The target is the flagellar protein FliT from Paenibacillus.

Target sequence: MSLSNNGKDWVAEWLMQLKDYYLEILKEPSFEAYERVSSHINKCYEELAIYSIGPEHKTELQEIQRYHHQLIDIIQFEQSQLRNKMDLLDRKQAANNQYQRYQASQESFFLDRKQ

Starting nanobody, numbered sequentially rather than by an antibody scheme: QVQLVESGGGLVQAGGSLRLSCAASGRTSSLRVVGWFRQAPGKEREIVGAIRLRSGKTYYADSVRGRVTISRDYAQNTVYLQMNSLKPEDTAVYYCAAAEFFDPRRFFRESKYDYWGQGTQVTVSS

Backbone model:
Amino acid sequence: MSLSNNGKDWVAEWLMQLKDYYLEILKEPSFEAYERVSSHINKCYEELAIYSIGPEHKTELQEIQRYHHQLIDIIQFEQSQLRNKMDLLDRKQAANNQYQRYQASQESFFLDRKQ
Amino acid sequence: QVQLVESGGGLVQAGGSLRLSCAASGRTSSLRVVGWFRQAPGKEREIVGAIRLRSGKTYYADSVRGRVTISRDYAQNTVYLQMNSLKPEDTAVYYCAAAEFFDPRRFFRESKYDYWGQGTQVTVSS
Repeated sequence: MSLSNNGKDWVAEWLMQLKDYYLEILKEPSFEAYERVSSHINKCYEELAIYSIGPEHKTELQEIQRYHHQLIDIIQFEQSQLRNKMDLLDRKQAANNQYQRYQASQESFFLDRKQ
Repeated sequence: QVQLVESGGGLVQAGGSLRLSCAASGRTSSLRVVGWFRQAPGKEREIVGAIRLRSGKTYYADSVRGRVTISRDYAQNTVYLQMNSLKPEDTAVYYCAAAEFFDPRRFFRESKYDYWGQGTQVTVSS
């Protein structure tokens, strides 16, 4: 079936495209995958805000909301893992700094004793 | 980073049929829509139709409704424009265009397409 460019169900078209972006991200989910399409997702939401979304779209909205929550969970998990790695590196850096300060303090102590 | 090449144009008798091809290469996985446009001598370039690459849903201009079909060969990254019952008014350079975002309200506008082919001539003789 062919449709003119007048579009008879703008909400359905925007929801379809929005769902497609979420499904693309969720095939190989990561923050980078989200970033590649985030401006397009934002545009879909901006266009949808123009319309009153009727109850015939409830099921698709629920699917999209579920995908959104899945994406948020994945991003939060990645952020948590990055914070853990950064905390570990900070602890290693702090331990190394303390060891270097201890060695410097011992050198100063020995020099004072020679006096 | 996407290249489009049209082929299949030529001279055809009125009432005849012709199939145009649009082969895409490069980073094609980001594409969402392919549109076919045409420009007759002395006229503005106008949409013929479009296909959403993920769903296969097609859209056609009123002037060609019922006479054209857009389809895709997913394996070959190629989109086709099948034109039937050709008229001398269909004489034009035909272009394929592609975009990474589909605007369902404005997809008929040239400005909504990021990549363009060089065009292929279709001449319909009476």

All structures and binding effects here are computed predictions that only experiments could confirm.

What happens when the starting binder takes R32->E in CDR1 and Y59->F in CDR2?

Predicted binding is reduced, so the starting design remains the running best. Binder R32 originally lies against target Y21 and forms a salt bridge with E24, while binder Y59 hydrogen-bonds to target E13. The variant has no reliable pose. An acid near E24 and the missing tyrosine hydroxyl are both plausible causes.

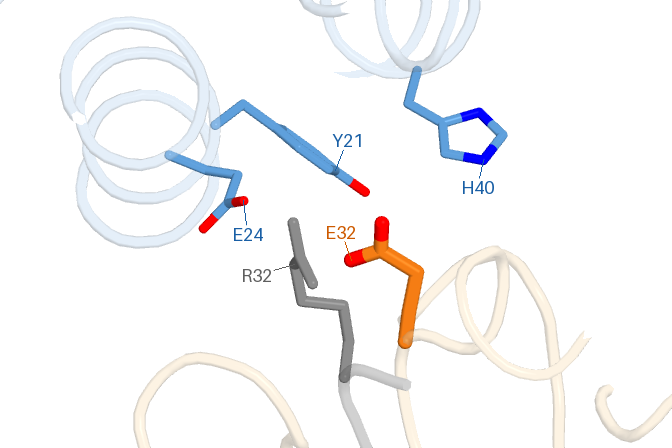
R32->E is shown near target Y21, E24 and H40, with the old side chain gray, the new one orange and target residues blue. These views use one predicted model apiece and draw its polar contacts as dashes; a bond that most other predictions lack is treated as absent in the text.

How does the binder fare with T58->P in CDR2 and P104->S in CDR3?

The pair is predicted to be harmful and is dropped. Binder T58 has no stable target contact, but P104 nestles against target W10, E13 and W14. The variant cannot be placed with confidence. Serine may suit those tryptophans poorly, or the new proline may distort CDR2.

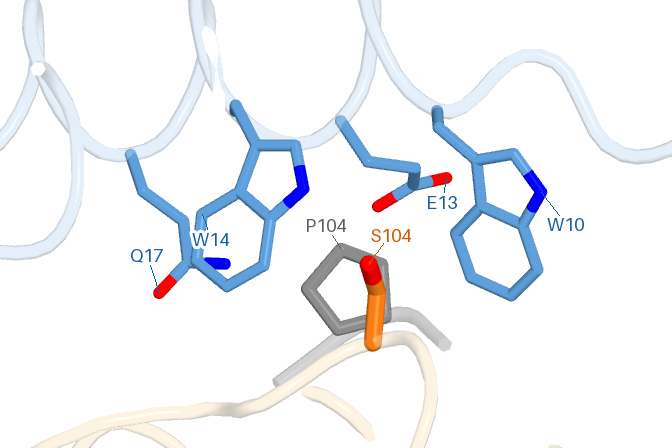
P104->S is shown with target W10, E13, W14 and Q17.

What follows from R52->A in CDR2 together with E100->R in CDR3?

Predicted binding is essentially unchanged, and neither change is kept. Alanine gives up binder R52's salt bridge to target E13 and its contact with M16. Neighbors may compensate: binder S55 now bonds to E13, and binder R54 reaches M16 and trades target E24 for D20. Position 100 keeps its hydrogen bond to target Y21, which is made through the backbone.

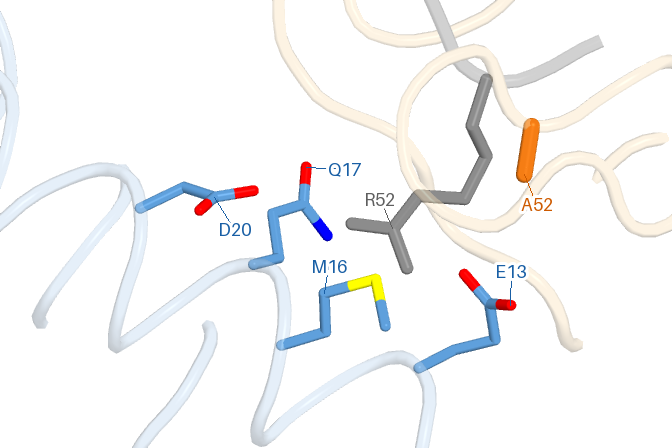
R52->A is shown with target E13, M16, Q17 and D20.

What does R105->Q in CDR3 do on its own?

It is predicted to improve binding and becomes part of the running best. Glutamine preserves arginine's contact with target W10 and hydrogen bond to Y51, and adds a hydrogen bond to W14. A compact, neutral amide seems to fit these aromatic residues well, even though binder F101 loses touch with target Q17.

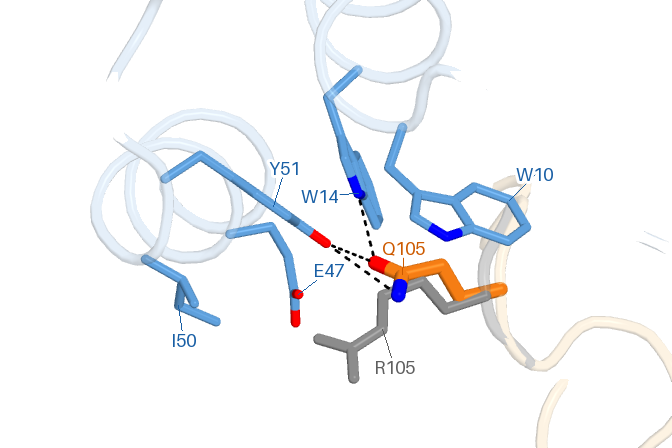
R105->Q is shown with target W10, W14, E47, I50 and Y51.

And if the same position now undergoes Q105->W?

This is expected to hurt greatly, so glutamine stays. No dependable pose emerges to show new contacts. The bulky indole probably cannot reproduce glutamine's hydrogen bonds to target W14 and Y51, and it may crowd the site.

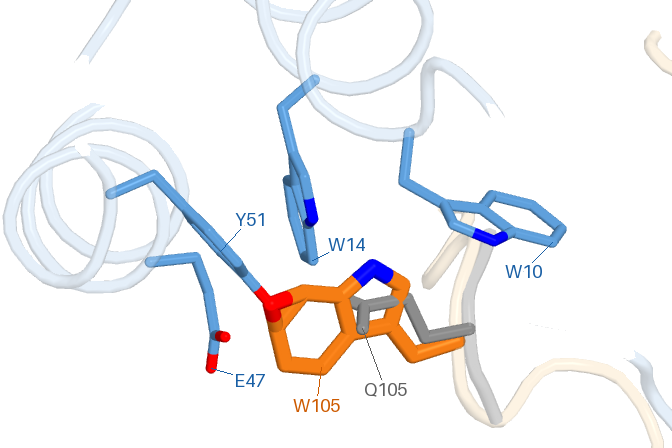
Q105->W is shown with target W10, W14, E47 and Y51.

How do the adjacent CDR3 changes R106->L and F107->L affect the running best?

They are predicted to be strongly deleterious and are discarded. Leucine cannot replace binder R106's salt bridge to target E47. Binder F107 makes no lasting target contact, though it might support the loop's shape. With the variant's placement uncertain, neither change can be singled out.

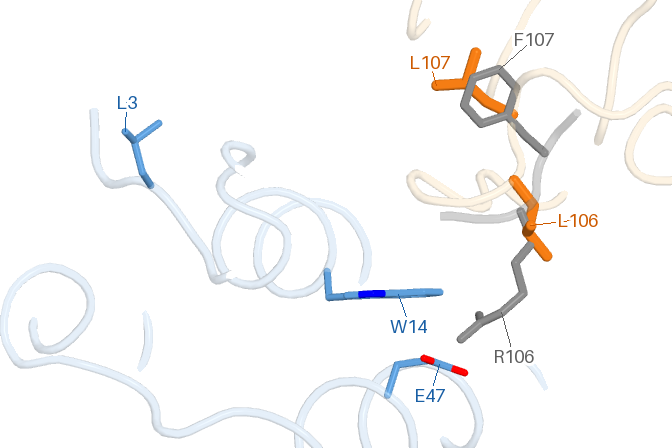
R106->L and F107->L are shown with target L3, W14 and E47.

What is the effect of D103->S in CDR3?

It is predicted to be neutral and is not carried forward. Binder D103 rests against target W14 but sits near the like-charged E47. Serine removes that charge and only grazes W14, while binder F101 regains contact with target Q17. Relief from repulsion may roughly offset the lost packing.

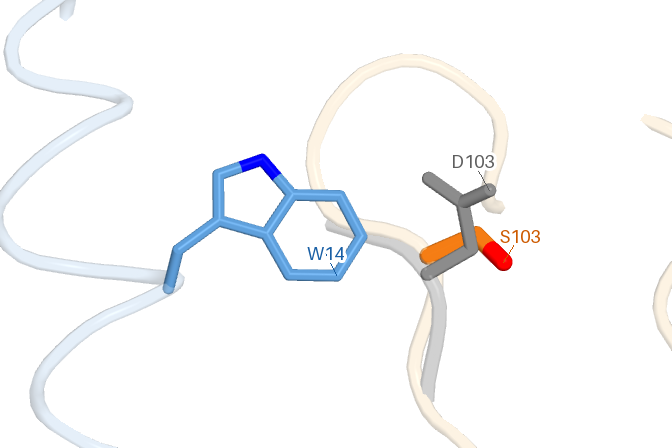
D103->S is shown with target W14.

What if R32->K in CDR1 is combined with F102->R in CDR3?

Predicted binding is sharply reduced, and the running best stands. Beforehand, binder R32 engages target Y21 and E24, and binder F102 lies against target Q17 while bonding to it through the backbone. Afterward there is no trustworthy pose. Lysine keeps the charge but alters the shape, while arginine puts a charge in place of a nonpolar ring, and either could be responsible.

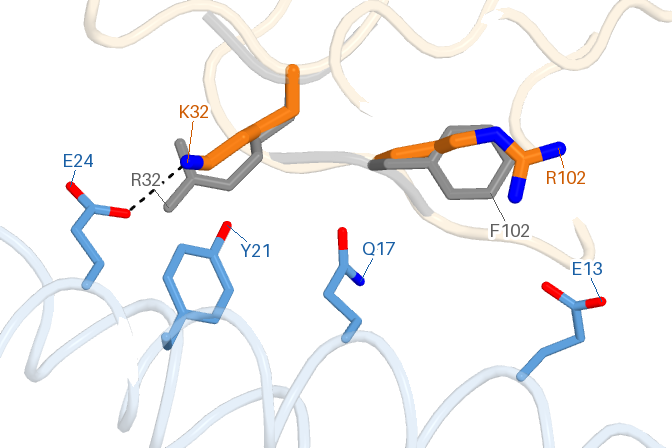
F102->R and R32->K are shown with target E13, Q17, Y21 and E24.

How does CDR3 respond to F102->L with Q105->M?

The combination is predicted to impair binding severely and is set aside. The variant's binding arrangement is unresolved. Methionine lacks the amide that bonds to target W14 and Y51, which may explain the result. Leucine could in principle keep the backbone bond to target Q17, but losing the ring might also matter.

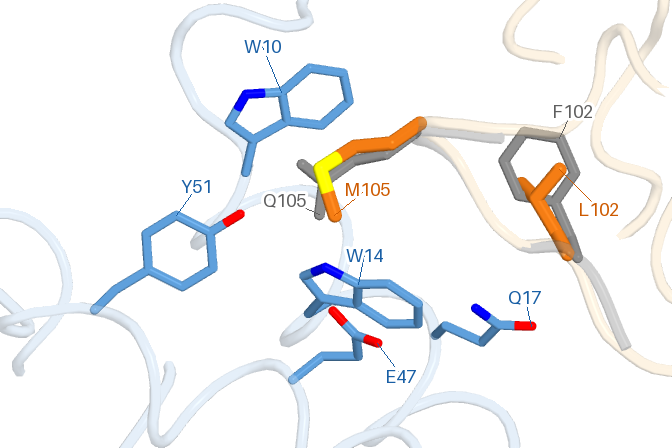
Q105->M and F102->L are shown with target W10, W14, Q17, E47 and Y51.

What comes of F101->L and P104->V, also in CDR3?

Together they are predicted to be harmless but bring no gain, so neither is retained. Leucine still meets target W14, H40 and K43, though it loses Y21 and C44. Valine covers target W10, E13 and W14 as proline does. Elsewhere, binder E100 gains contact with target H40, while binder R106 and K112 approach the like-charged target K43. Enough nonpolar contact apparently survives to hold the balance.

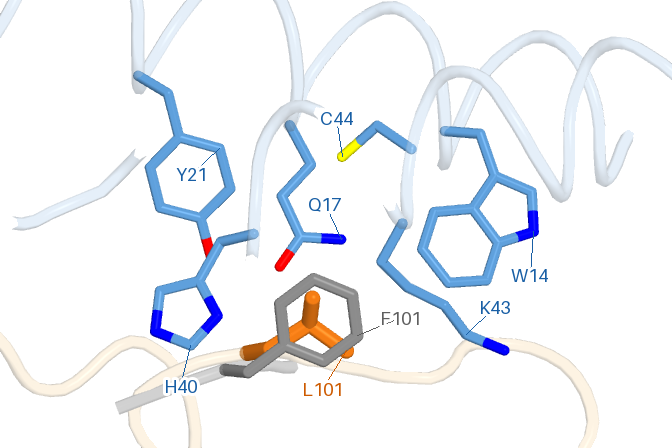
F101->L is shown with target W14, Q17, Y21, H40, K43 and C44.

Where do R32->Y in CDR1 and D103->W in CDR3 leave the design?

Predicted binding is improved, and both changes enter the running best. Tyrosine gives up the salt bridge to target E24 but lies against D20 and Y21. Tryptophan removes an acid from beside target E47 and spreads across W14, K43 and E47. Binder R52, K57 and Y59 also gain contacts around target E13 and M16. Broader packing is a likely reason, although the two contributions cannot be separated.

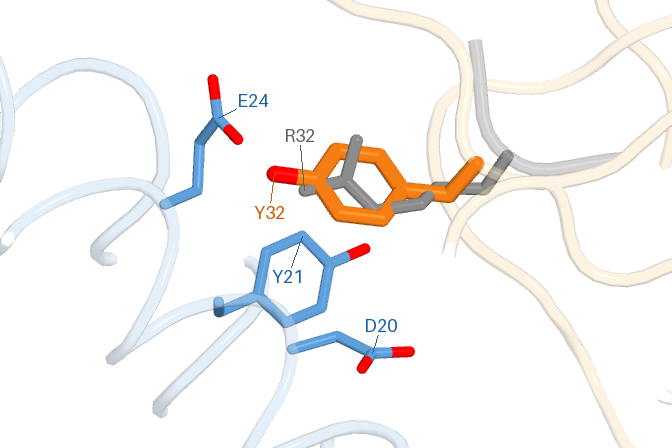
R32->Y is shown with target D20, Y21 and E24.

What is expected of F101->I with R106->W in CDR3?

They are expected to hurt substantially and are not adopted. Isoleucine holds on to target W14 and H40 but loses Y21, K43 and C44. Binder R106 by now only brushes target E47, and tryptophan there finds no stable partner. The shorter, branched side chain may fill the site at 101 poorly, though the change at 106 could contribute.

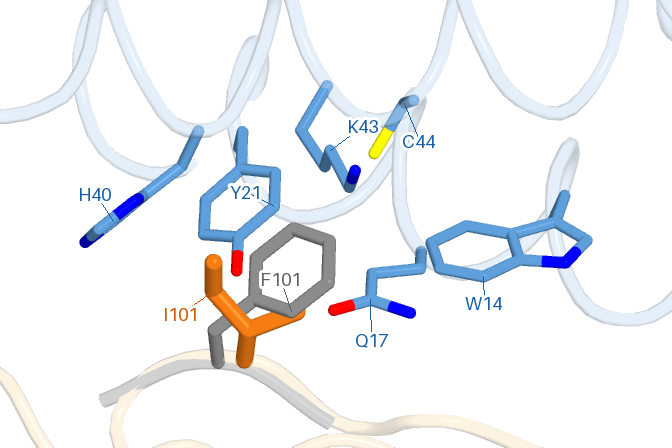
F101->I is shown with target W14, Q17, Y21, H40, K43 and C44.

How does the single CDR3 change F102->P turn out?

It is predicted to be very harmful, so phenylalanine remains. Proline touches target Q17, but the backbone hydrogen bond to that residue disappears. Proline has no backbone NH to donate and also restricts the loop's shape, which plausibly accounts for the loss.

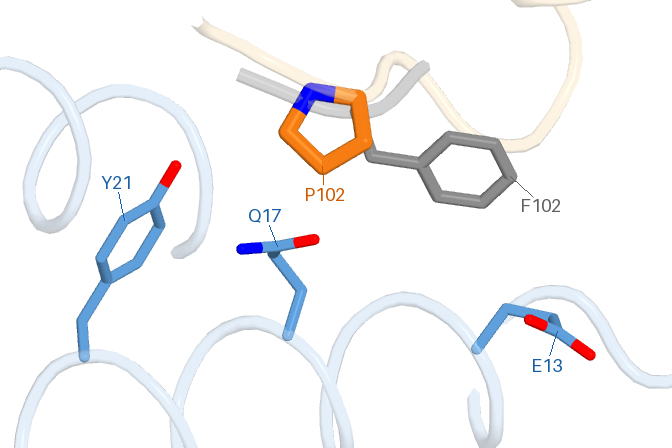
F102->P is shown with target E13, Q17 and Y21.

What about R52->F in CDR2?

Predicted binding is greatly reduced, and arginine is kept. In the running best, binder R52 forms a salt bridge with target E13, hydrogen-bonds to the E13 backbone and to Q17, and touches M16. Phenylalanine merely rests against E13, and binder R54 also loses its bridge to target E24. New contacts from binder S55 and Y59 apparently cannot make up for this polar network.

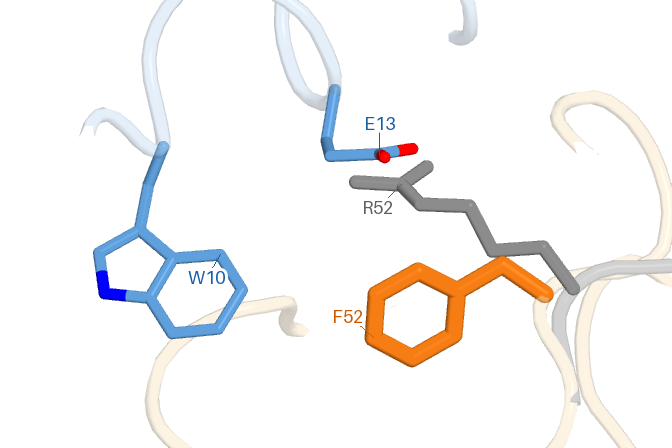
R52->F is shown with target W10 and E13, with the old binder laid onto the new pose.

What results from R54->Y in CDR2 and E100->P in CDR3?

The pair is predicted to be beneficial and gives a new running best. Tyrosine exchanges the salt bridge to target E24 for packing along D20, Y21 and E24. Proline preserves the backbone bond to target Y21 and adds contact with H40, although binder Q105 loses its hydrogen bond to target W14. Wider aromatic contact and a stiffer loop may each play a part.

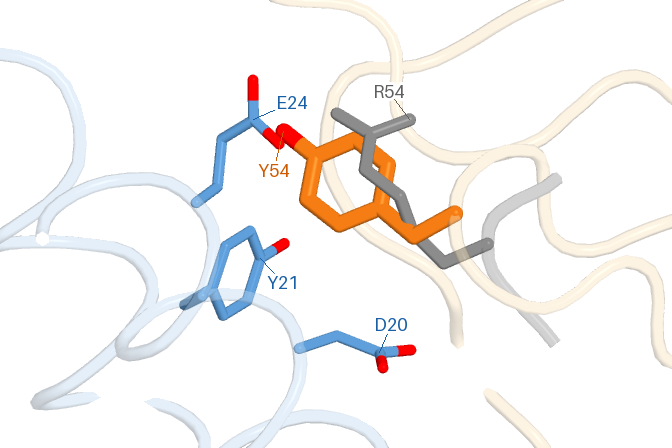
R54->Y is shown with target D20, Y21 and E24.

How does a variant with S55->Y in CDR2 and Q105->M in CDR3 compare?

It is predicted to impair binding markedly and is rejected. Binder S55 only skims target M16 and D20, whereas tyrosine settles against D20 and L23. Methionine keeps target W10 but loses the W14 contact and the Y51 hydrogen bond, and binder R52 no longer bonds to target Q17. The lost bonds may outweigh the added packing, though Q105->M is never tested alone.

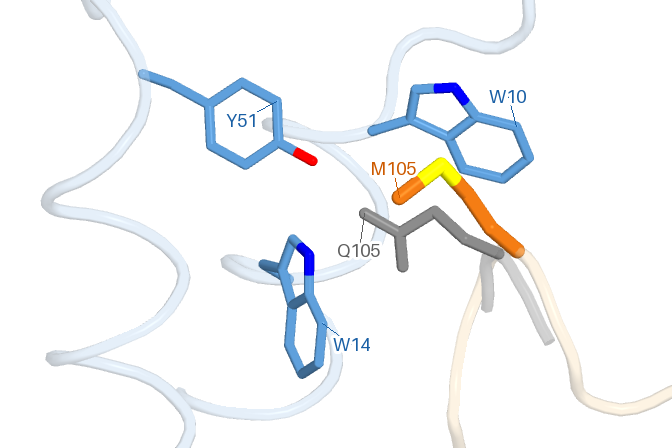
Q105->M is shown with target W10, W14 and Y51.

The best design overall carries R32->Y, R54->Y, E100->P, D103->W and R105->Q. Its predicted binding is greatly improved over the start, and its interface is modelled with confidence.

Final sequence: QVQLVESGGGLVQAGGSLRLSCAASGRTSSLYVVGWFRQAPGKEREIVGAIRLYSGKTYYADSVRGRVTISRDYAQNTVYLQMNSLKPEDTAVYYCAAAPFFWPQRFFRESKYDYWGQGTQVTVSS

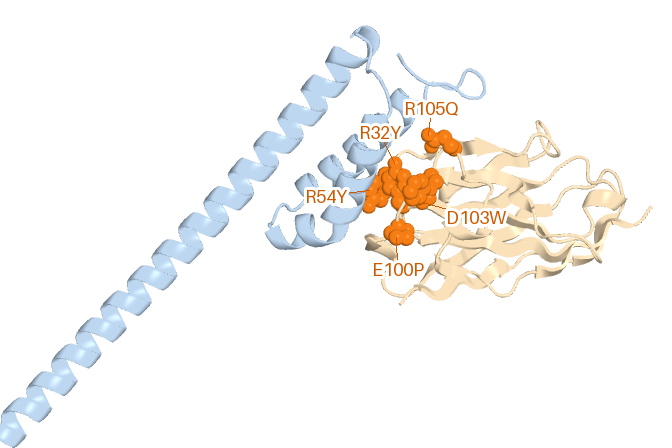
The whole final complex is shown with the target pale blue, the binder pale orange and the side chains that differ from the start as orange spheres.

Against FliT, the predictions favor a CDR3 that covers the target's exposed aromatic residues with nonpolar side chains. Binder F101 spans target W14, Y21, H40, K43 and C44, binder W103 covers target W14, K43 and E47, and binder P104 sits against target W10, E13 and W14. Leucine at 101 and valine at 104 are tolerated together. Hydrogen bonds complete the fit, from the binder's backbone at 100 and 102 to target Y21 and Q17, and from glutamine at 105 to target Y51.

The target's acidic residues call for different partners. Around target E13, the predictions favor the charged and polar network of binder R52, K57 and Y59, although alanine at 52 is tolerated in an early paired variant. Around target D20, Y21 and E24, they favor designs with tyrosines at binder positions 32 and 54 over the original arginines, each introduced alongside another change.

The predictions argue most directly against proline at binder position 102, phenylalanine at 52 and tryptophan at 105. Paired changes also cast doubt on methionine at 105, isoleucine at 101, serine at 104, glutamate or lysine at 32, other replacements for F102, and nonpolar replacements for R106.